Interviewer: The target is the bacterial killer suppression protein HigA: MYIGYKNSKLKKICKDLKSATKVLPQNIKSDRLFVRMRDLAGFDTMADIPADPPFRLHRWLGKRQSQWTIDIQGLYRIHFVPTGEFDSDENGNPILATVSEIIIVDIGDFHDW

The starting antibody Fv is: VH: QVQLVQSGAEVKKPGSSVKVSCKASGGNVSDLPISWVRQAPGQGLEWMGWIWPMFDIANYAQKFQGRVIITADESSNTAYMELNSLKSEDTAVYYCAKFVNPTVLSSGSIKNQRRYIWGQGTMVTVSS VL: DIVLTQTPLSLPVSLGDQASISCRSSQSLLYSNGNRNLHWYLQKPGQSPKLLIYKVSNRDSGVPDRFSGSGSGTDFTLKISRVEAEDLGVYFCSQEGQLYRSTFGAGTKLELK

Predicted complex (target, then binder):
């Protein structure tokens, strides 16, 4: 998949160990973030992202409906949105097999109770 | 029918800034990206960047990174483009262009047929 | 970013001639859903661009059937079967590909001999 970033700070966090270490607590391995990012880039579409651990792909319903999340470790997650050319079902849900581009919008500890 | 109406023509001095507005009607400003595209006299179209207000995401062409700020106000249904440190080569018509998706399939499914709707353009002249 | 190369840059015609304009992309525009976001616009002096053909071959509402579009993954063509006076102006190809980033061809001026 093609991966964009909301801003340059997020891009650095996803690509640079020093920047990732500042955001993630020490008990979370920063290489887990880089493995997730590499795996995201390696999938052809969002339909390839597992809904099971360790990814646990699911829709984020907190702030806005169209965000999606995968796990890094513990409560730390990557939030992203589908972008580019894709189709939706009758309820407006993305058809994940048609989503080949995403934008990372946030990384951090999300208390999704 | 979505329509985009832009603010009026402006004359600016080098080193100053300009902020152009783009008001949407017949649809909301937030659901899909709004781009800004400029055209210097006698030249082609040059994409500057977009804002996607629903997610508070902006994306800029590398040429304009650091000089352009694209924002939106959902309450007034208006997008803005601010270009800083103006030079004479920034003299152009500035367009807003919004993605809309007008197509609904007969089955009720929404096929992505998204395309731009364009504003009327705003002439910005930079001269001393 | 994807580069679009238009040829010719100027196309002198007589009314009633057939006209053909080429647009070549630096990479394939084919998405996983089968779509290609390559569009054709006509711009007349002092006016905003007007959509003619979207997604390679679909005529926009009110566009006469003398306009047709075709293409491959990288090579695209706009044809006008019989040029009329209202068809004079500058034609642009465009694409909105990865992360909704747009690029435009340099334009082709269709003008009378």

Designer: All structures, and the effect of every mutation, are inferred from computational predictions rather than measured.

Interviewer: Numbering sequentially along each chain, what does heavy P53Y/M54E/N112F with light Y31N do?

Designer: It is expected to reduce affinity sharply. In the starting design, heavy Asn112 hydrogen-bonds with target Phe86 and Asp87, light Tyr31 bonds to target Glu101, and heavy Met54 rests against target Arg64. Heavy Pro53 has no stable contact. The variant cannot be placed reliably on the target, so no single mutation can be blamed.

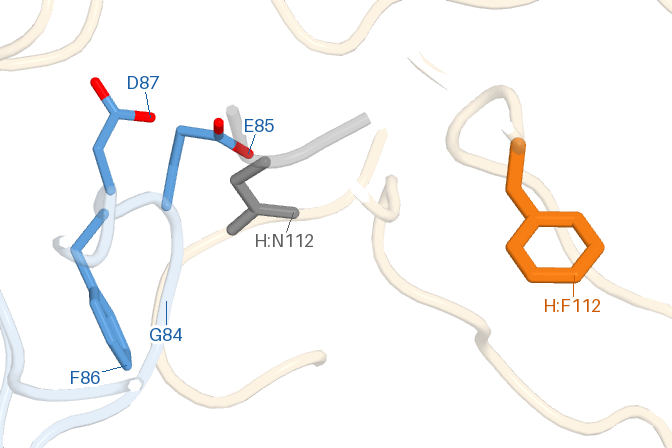
Heavy N112F is overlaid on the earlier design's pose near target Gly84, Glu85, Phe86 and Asp87, with the old side chain gray, the new one orange and the target's residues blue. Here and below, any dashes link polar atoms that lie close in one sampled model; only those that persist from model to model count as bonds in the text.

Interviewer: What about light N37Y alone?

Designer: It is predicted to bind far more weakly, so the starting design stays. Light Asn37, in CDR-L1, hydrogen-bonds to target Glu85. A bulky ring may fit poorly in these surroundings, but the variant's position is too uncertain to tell.

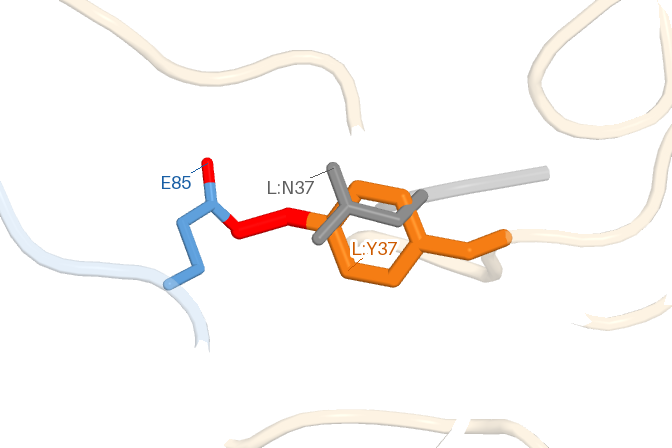
Light N37Y is shown beside target Glu85.

Interviewer: And heavy F55Y/P102V with light N37Y/Q98H?

Designer: The modelled interface improves, making this the best design so far. In CDR-H2, heavy Tyr55 keeps the phenylalanine's contact with target Val81, shifts its packing from target Ser66 and Gln67 to Gln65, and bonds through its backbone to target Lys6. Light His98 still lies against target Tyr2 and Glu101, adding a hydrogen bond to the latter. Light Tyr37 both touches and bonds to target Glu85, while heavy position 102 has no steady contact either way.

The credit cannot be divided. Since light N37Y is predicted to be deleterious alone, its effect appears to depend on the accompanying mutations.

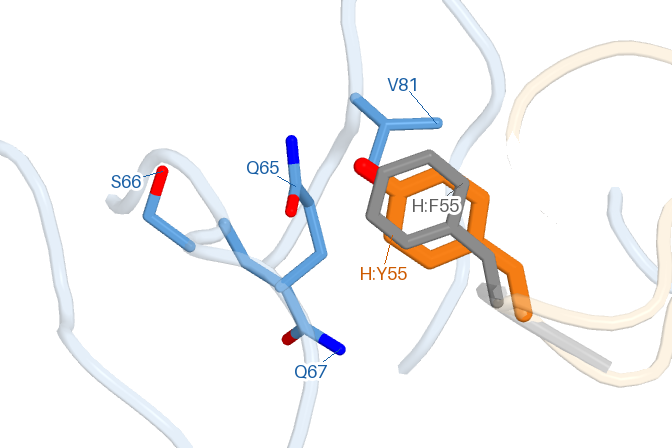
Heavy F55Y is shown with target Gln65, Ser66, Gln67 and Val81.

Interviewer: With those four carried forward, how does light Y100L fare?

Designer: It is expected to enhance affinity, and it is kept. The CDR-L3 tyrosine touches target Thr83 and Gly84 and bonds to the Gly84 backbone. Leucine only touches Gly84, and heavy Arg114 now bonds to that backbone. The smaller side chain may give the arginine better access.

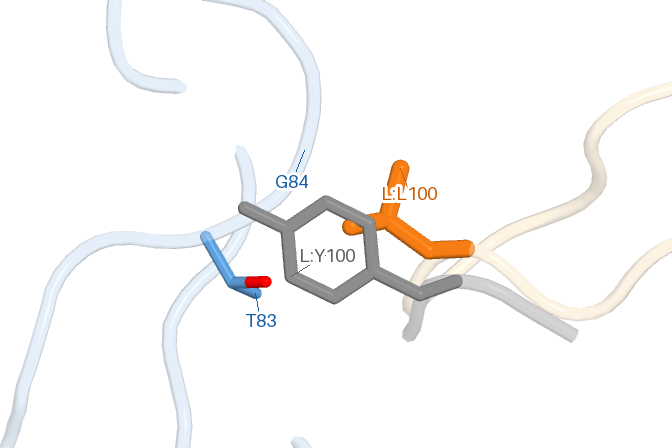
Light Y100L appears beside target Thr83 and Gly84.

Interviewer: What happens with heavy V104R?

Designer: It is predicted to be neutral and is not retained. Neither side chain at this CDR-H3 position makes lasting contact with the target, so the added charge presumably finds no partner.

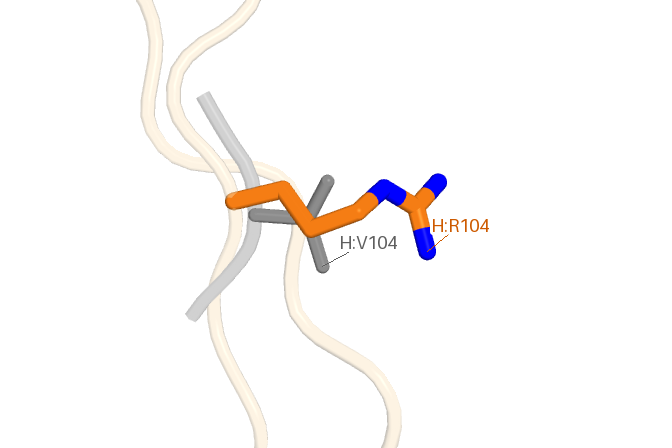
Heavy V104R is shown with no target residue near enough to draw.

Interviewer: The next step combines heavy M54E/Y55F/F99R with light H98Q. What is the result?

Designer: The modelled interface deteriorates greatly, and the set is dropped. Two mutations are reversions, which remove the hydrogen bonds from heavy Tyr55 to the target's Ser66 backbone and from light His98 to target Glu101. Heavy Glu54 bonds to the target's Gln65 backbone but lacks the methionine's backbone bond to target Arg64. Heavy position 99, previously without a partner, gains a salt bridge to target Glu85. The losses may outweigh the gains, though this step isolates none of them.

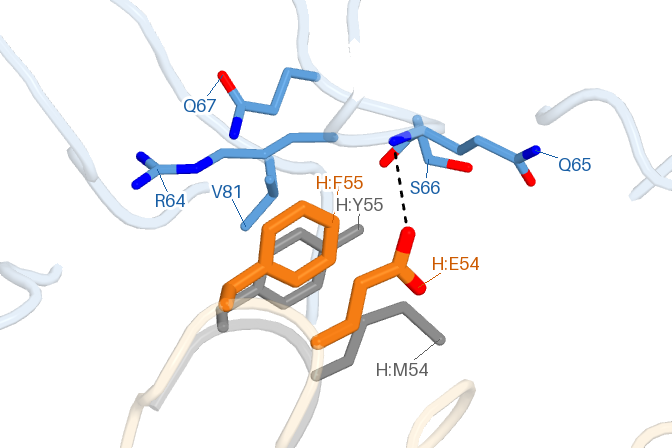
Heavy Y55F and M54E are shown with target Arg64, Gln65, Ser66, Gln67 and Val81.

Interviewer: How about heavy I57L?

Designer: That is expected to be a weaker binder. Leucine preserves this CDR-H2 position's contacts with target Lys6 and Ile103 and also reaches Val105, but heavy Tyr55 loses its backbone bond to Lys6. The different branching may nudge the loop, so isoleucine stays.

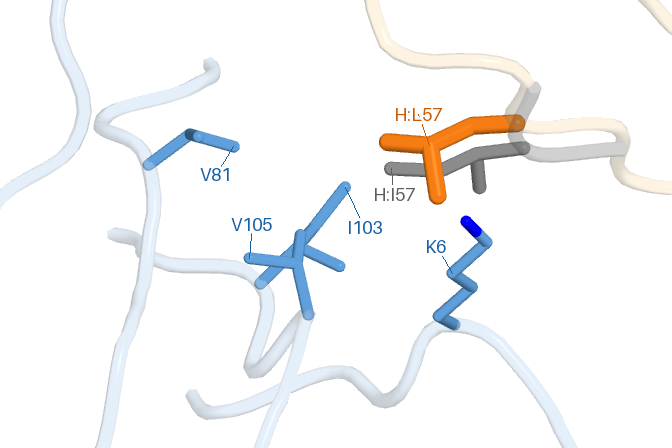
Heavy I57L appears among target Lys6, Val81, Ile103 and Val105.

Interviewer: And heavy Y55L?

Designer: It is predicted to be strongly deleterious. Leucine still reaches target Val81 and keeps the backbone bond to target Lys6, but gives up the packing with Gln65 and the bond to the Ser66 backbone. Tyrosine probably suits this spot because it offers both a broad ring and a hydroxyl.

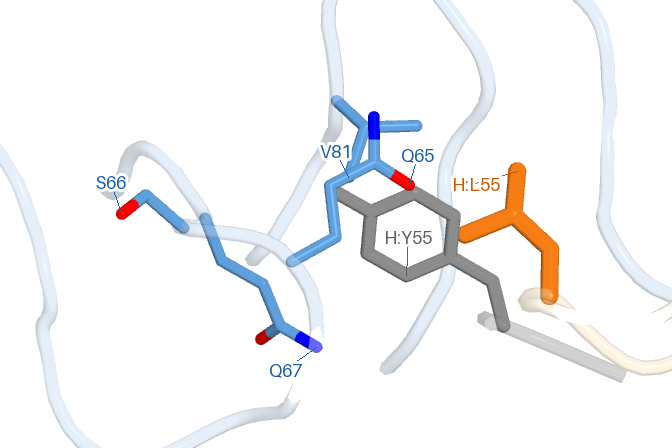
Heavy Y55L is shown with target Gln65, Ser66, Gln67 and Val81.

Interviewer: What does heavy W52Y do?

Designer: It is expected to reduce affinity. In the best design so far, this CDR-H2 tryptophan spans target Val81, Thr83 and Ile103. Tyrosine holds none of those contacts, and the bond from heavy Tyr55 to target Lys6 disappears too. The larger ring system seems to cover this mostly nonpolar patch better.

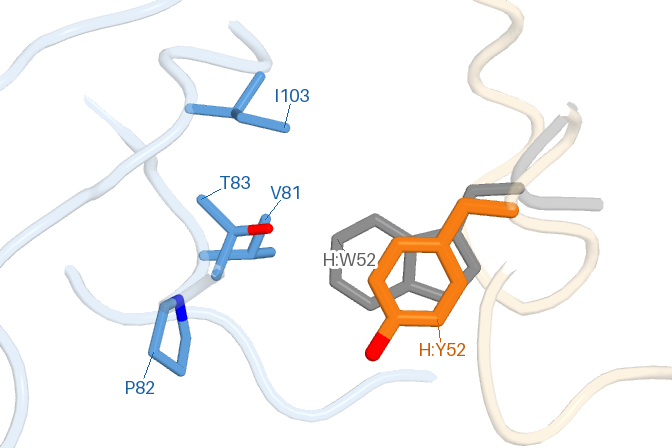
Heavy W52Y appears near target Val81, Pro82, Thr83 and Ile103.

Interviewer: What about heavy N112R with light N35Q/L99G/L100I?

Designer: That variant is predicted to bind much more weakly. Beforehand, heavy Asn112 bonds to target Phe86 and Asp87, light Leu99 sits against target Tyr2 and Gly4, light Leu100 meets target Gly84, and light Asn35 grazes target Glu85. Glycine removes a nonpolar side chain and could loosen CDR-L3, but without a dependable model of the complex, that remains conjecture.

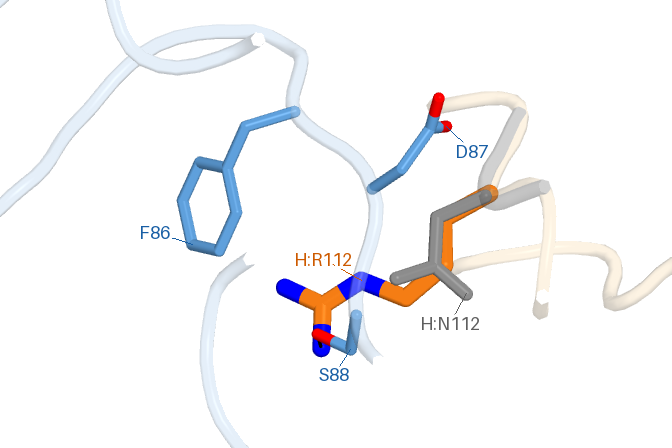
Heavy N112R is shown with target Phe86, Asp87 and Ser88.

Interviewer: How does heavy S109N fare?

Designer: Predicted affinity is essentially unchanged, so serine stays. Both residues merely brush target Ser88 and Ile95 from CDR-H3, with asparagine also skimming Asp89. Heavy Lys111 loses its salt bridge to target Asp87, which suggests that pairing contributes little.

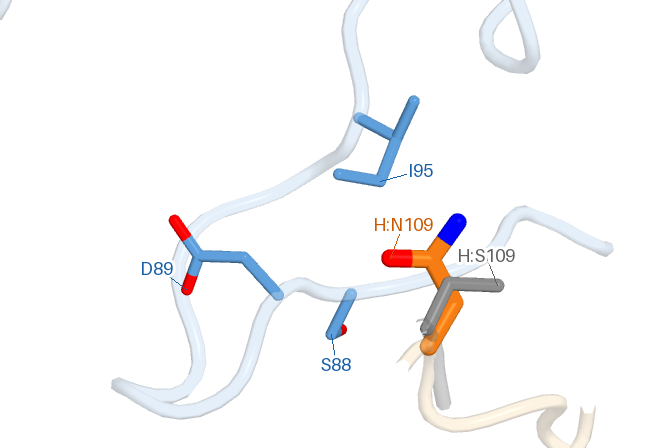
Heavy S109N appears near target Ser88, Asp89 and Ile95.

Interviewer: And heavy M54R?

Designer: The modelled interface deteriorates. Methionine lies against target Gln65 and bonds through its backbone to target Arg64. Arginine does neither, and heavy Glu74, in the framework, loses its salt bridge to Arg64. Charge repulsion is plausible, but both combinations containing glutamate here also fare poorly, so an uncharged side chain may fit best.

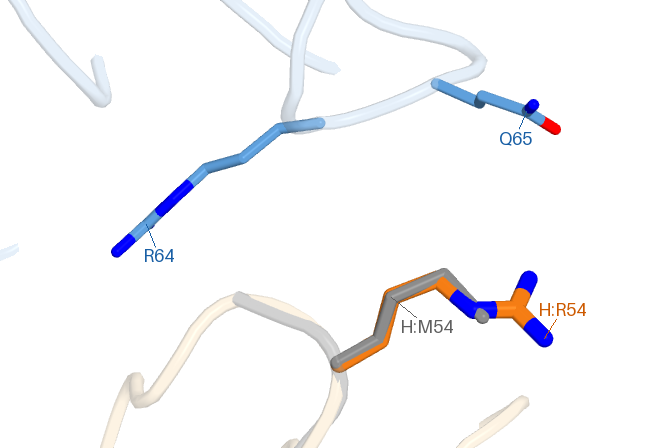
Heavy M54R is shown beside target Arg64 and Gln65.

Interviewer: What comes of heavy G108S/I110Y with light S32M/Y37R?

Designer: Together they are expected to give a weaker binder, and none is kept. Light Arg37 replaces the tyrosine's hydrogen bond with salt bridges to target Glu85 and Glu101, and light Met32 reaches target Met1 and Asp44. However, heavy position 110 loses its backbone pairing with target Ser88, heavy position 108 its faint contact with target Glu90, and heavy Asn112 its bonds to target Phe86 and Asp87. Loosening CDR-H3 may cost more than the new contacts supply.

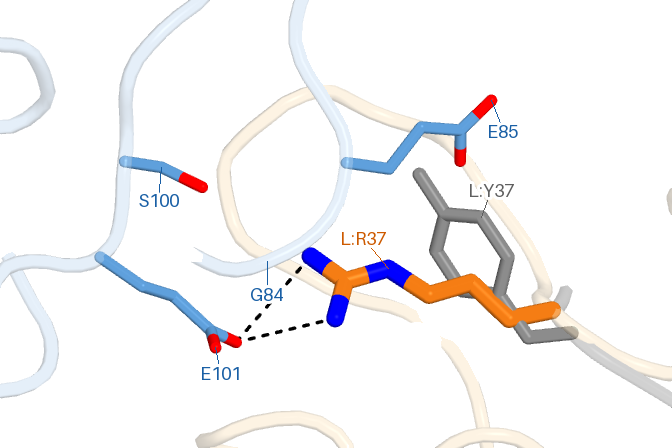
Light Y37R appears with target Gly84, Glu85, Ser100 and Glu101.

Interviewer: What about heavy F99R alone?

Designer: It is predicted to bind more tightly and becomes the best design so far. Where phenylalanine has no stable contact, arginine hydrogen-bonds to the target's Gly84 backbone. CDR-H3 rearranges, with heavy Asn112 taking over from Ile110 in pairing with the target's Ser88 backbone. A positive charge may suit this acidic loop, although the earlier salt bridge to target Glu85 is absent. The other mutations in that earlier combination probably mask the benefit.

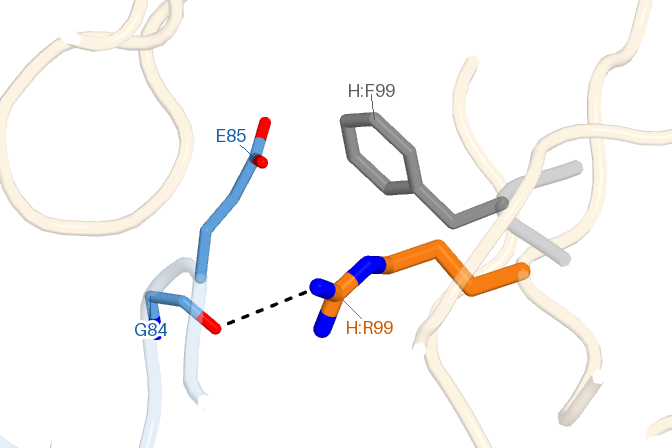
Heavy F99R is shown beside target Gly84 and Glu85.

Interviewer: Which design is best overall?

Designer: The one carrying heavy F55Y/F99R/P102V and light N37Y/Q98H/Y100L. Its interface is confidently modelled, and it is expected to be a far stronger binder than the start: VH: QVQLVQSGAEVKKPGSSVKVSCKASGGNVSDLPISWVRQAPGQGLEWMGWIWPMYDIANYAQKFQGRVIITADESSNTAYMELNSLKSEDTAVYYCAKRVNVTVLSSGSIKNQRRYIWGQGTMVTVSS VL: DIVLTQTPLSLPVSLGDQASISCRSSQSLLYSNGNRYLHWYLQKPGQSPKLLIYKVSNRDSGVPDRFSGSGSGTDFTLKISRVEAEDLGVYFCSQEGHLLRSTFGAGTKLELK

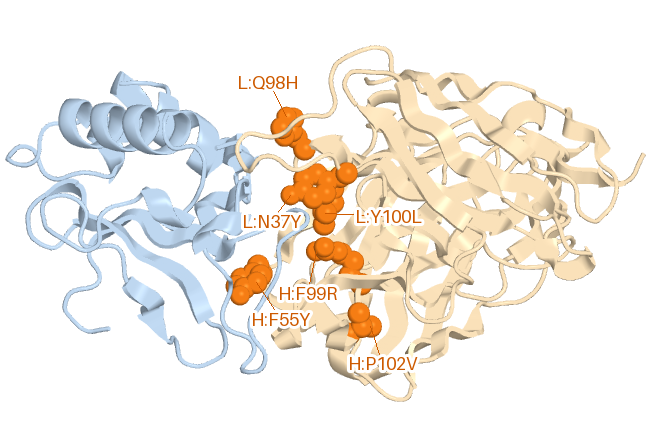
The whole final complex shows the target in pale blue and the binder in pale orange, with side chains that differ from the start as orange spheres.

Interviewer: So what does this target want from a binder?

Designer: The predictions favor an aromatic and nonpolar CDR-H2 face: heavy Trp52 and Tyr55 over target Val81, heavy Met54 beside target Arg64 and Gln65, and heavy Ile57 against target Lys6 and Ile103. Along the target's acidic Gly84 to Glu90 loop, they favor hydrogen bonds to the backbone from heavy Arg99, Asn112 and Arg114, with leucine rather than tyrosine at light position 100. Light His98 and Leu99 cover target Tyr2 and Glu101, and light Tyr37 meets target Glu85, though support for these three comes only from combinations.

They argue against shrinking the CDR-H2 aromatics, charging heavy position 54, changing the branching at heavy position 57, or putting light Tyr37 alone into the starting design. Extra salt bridges are not expected to guarantee tighter binding when backbone hydrogen bonds are lost in exchange.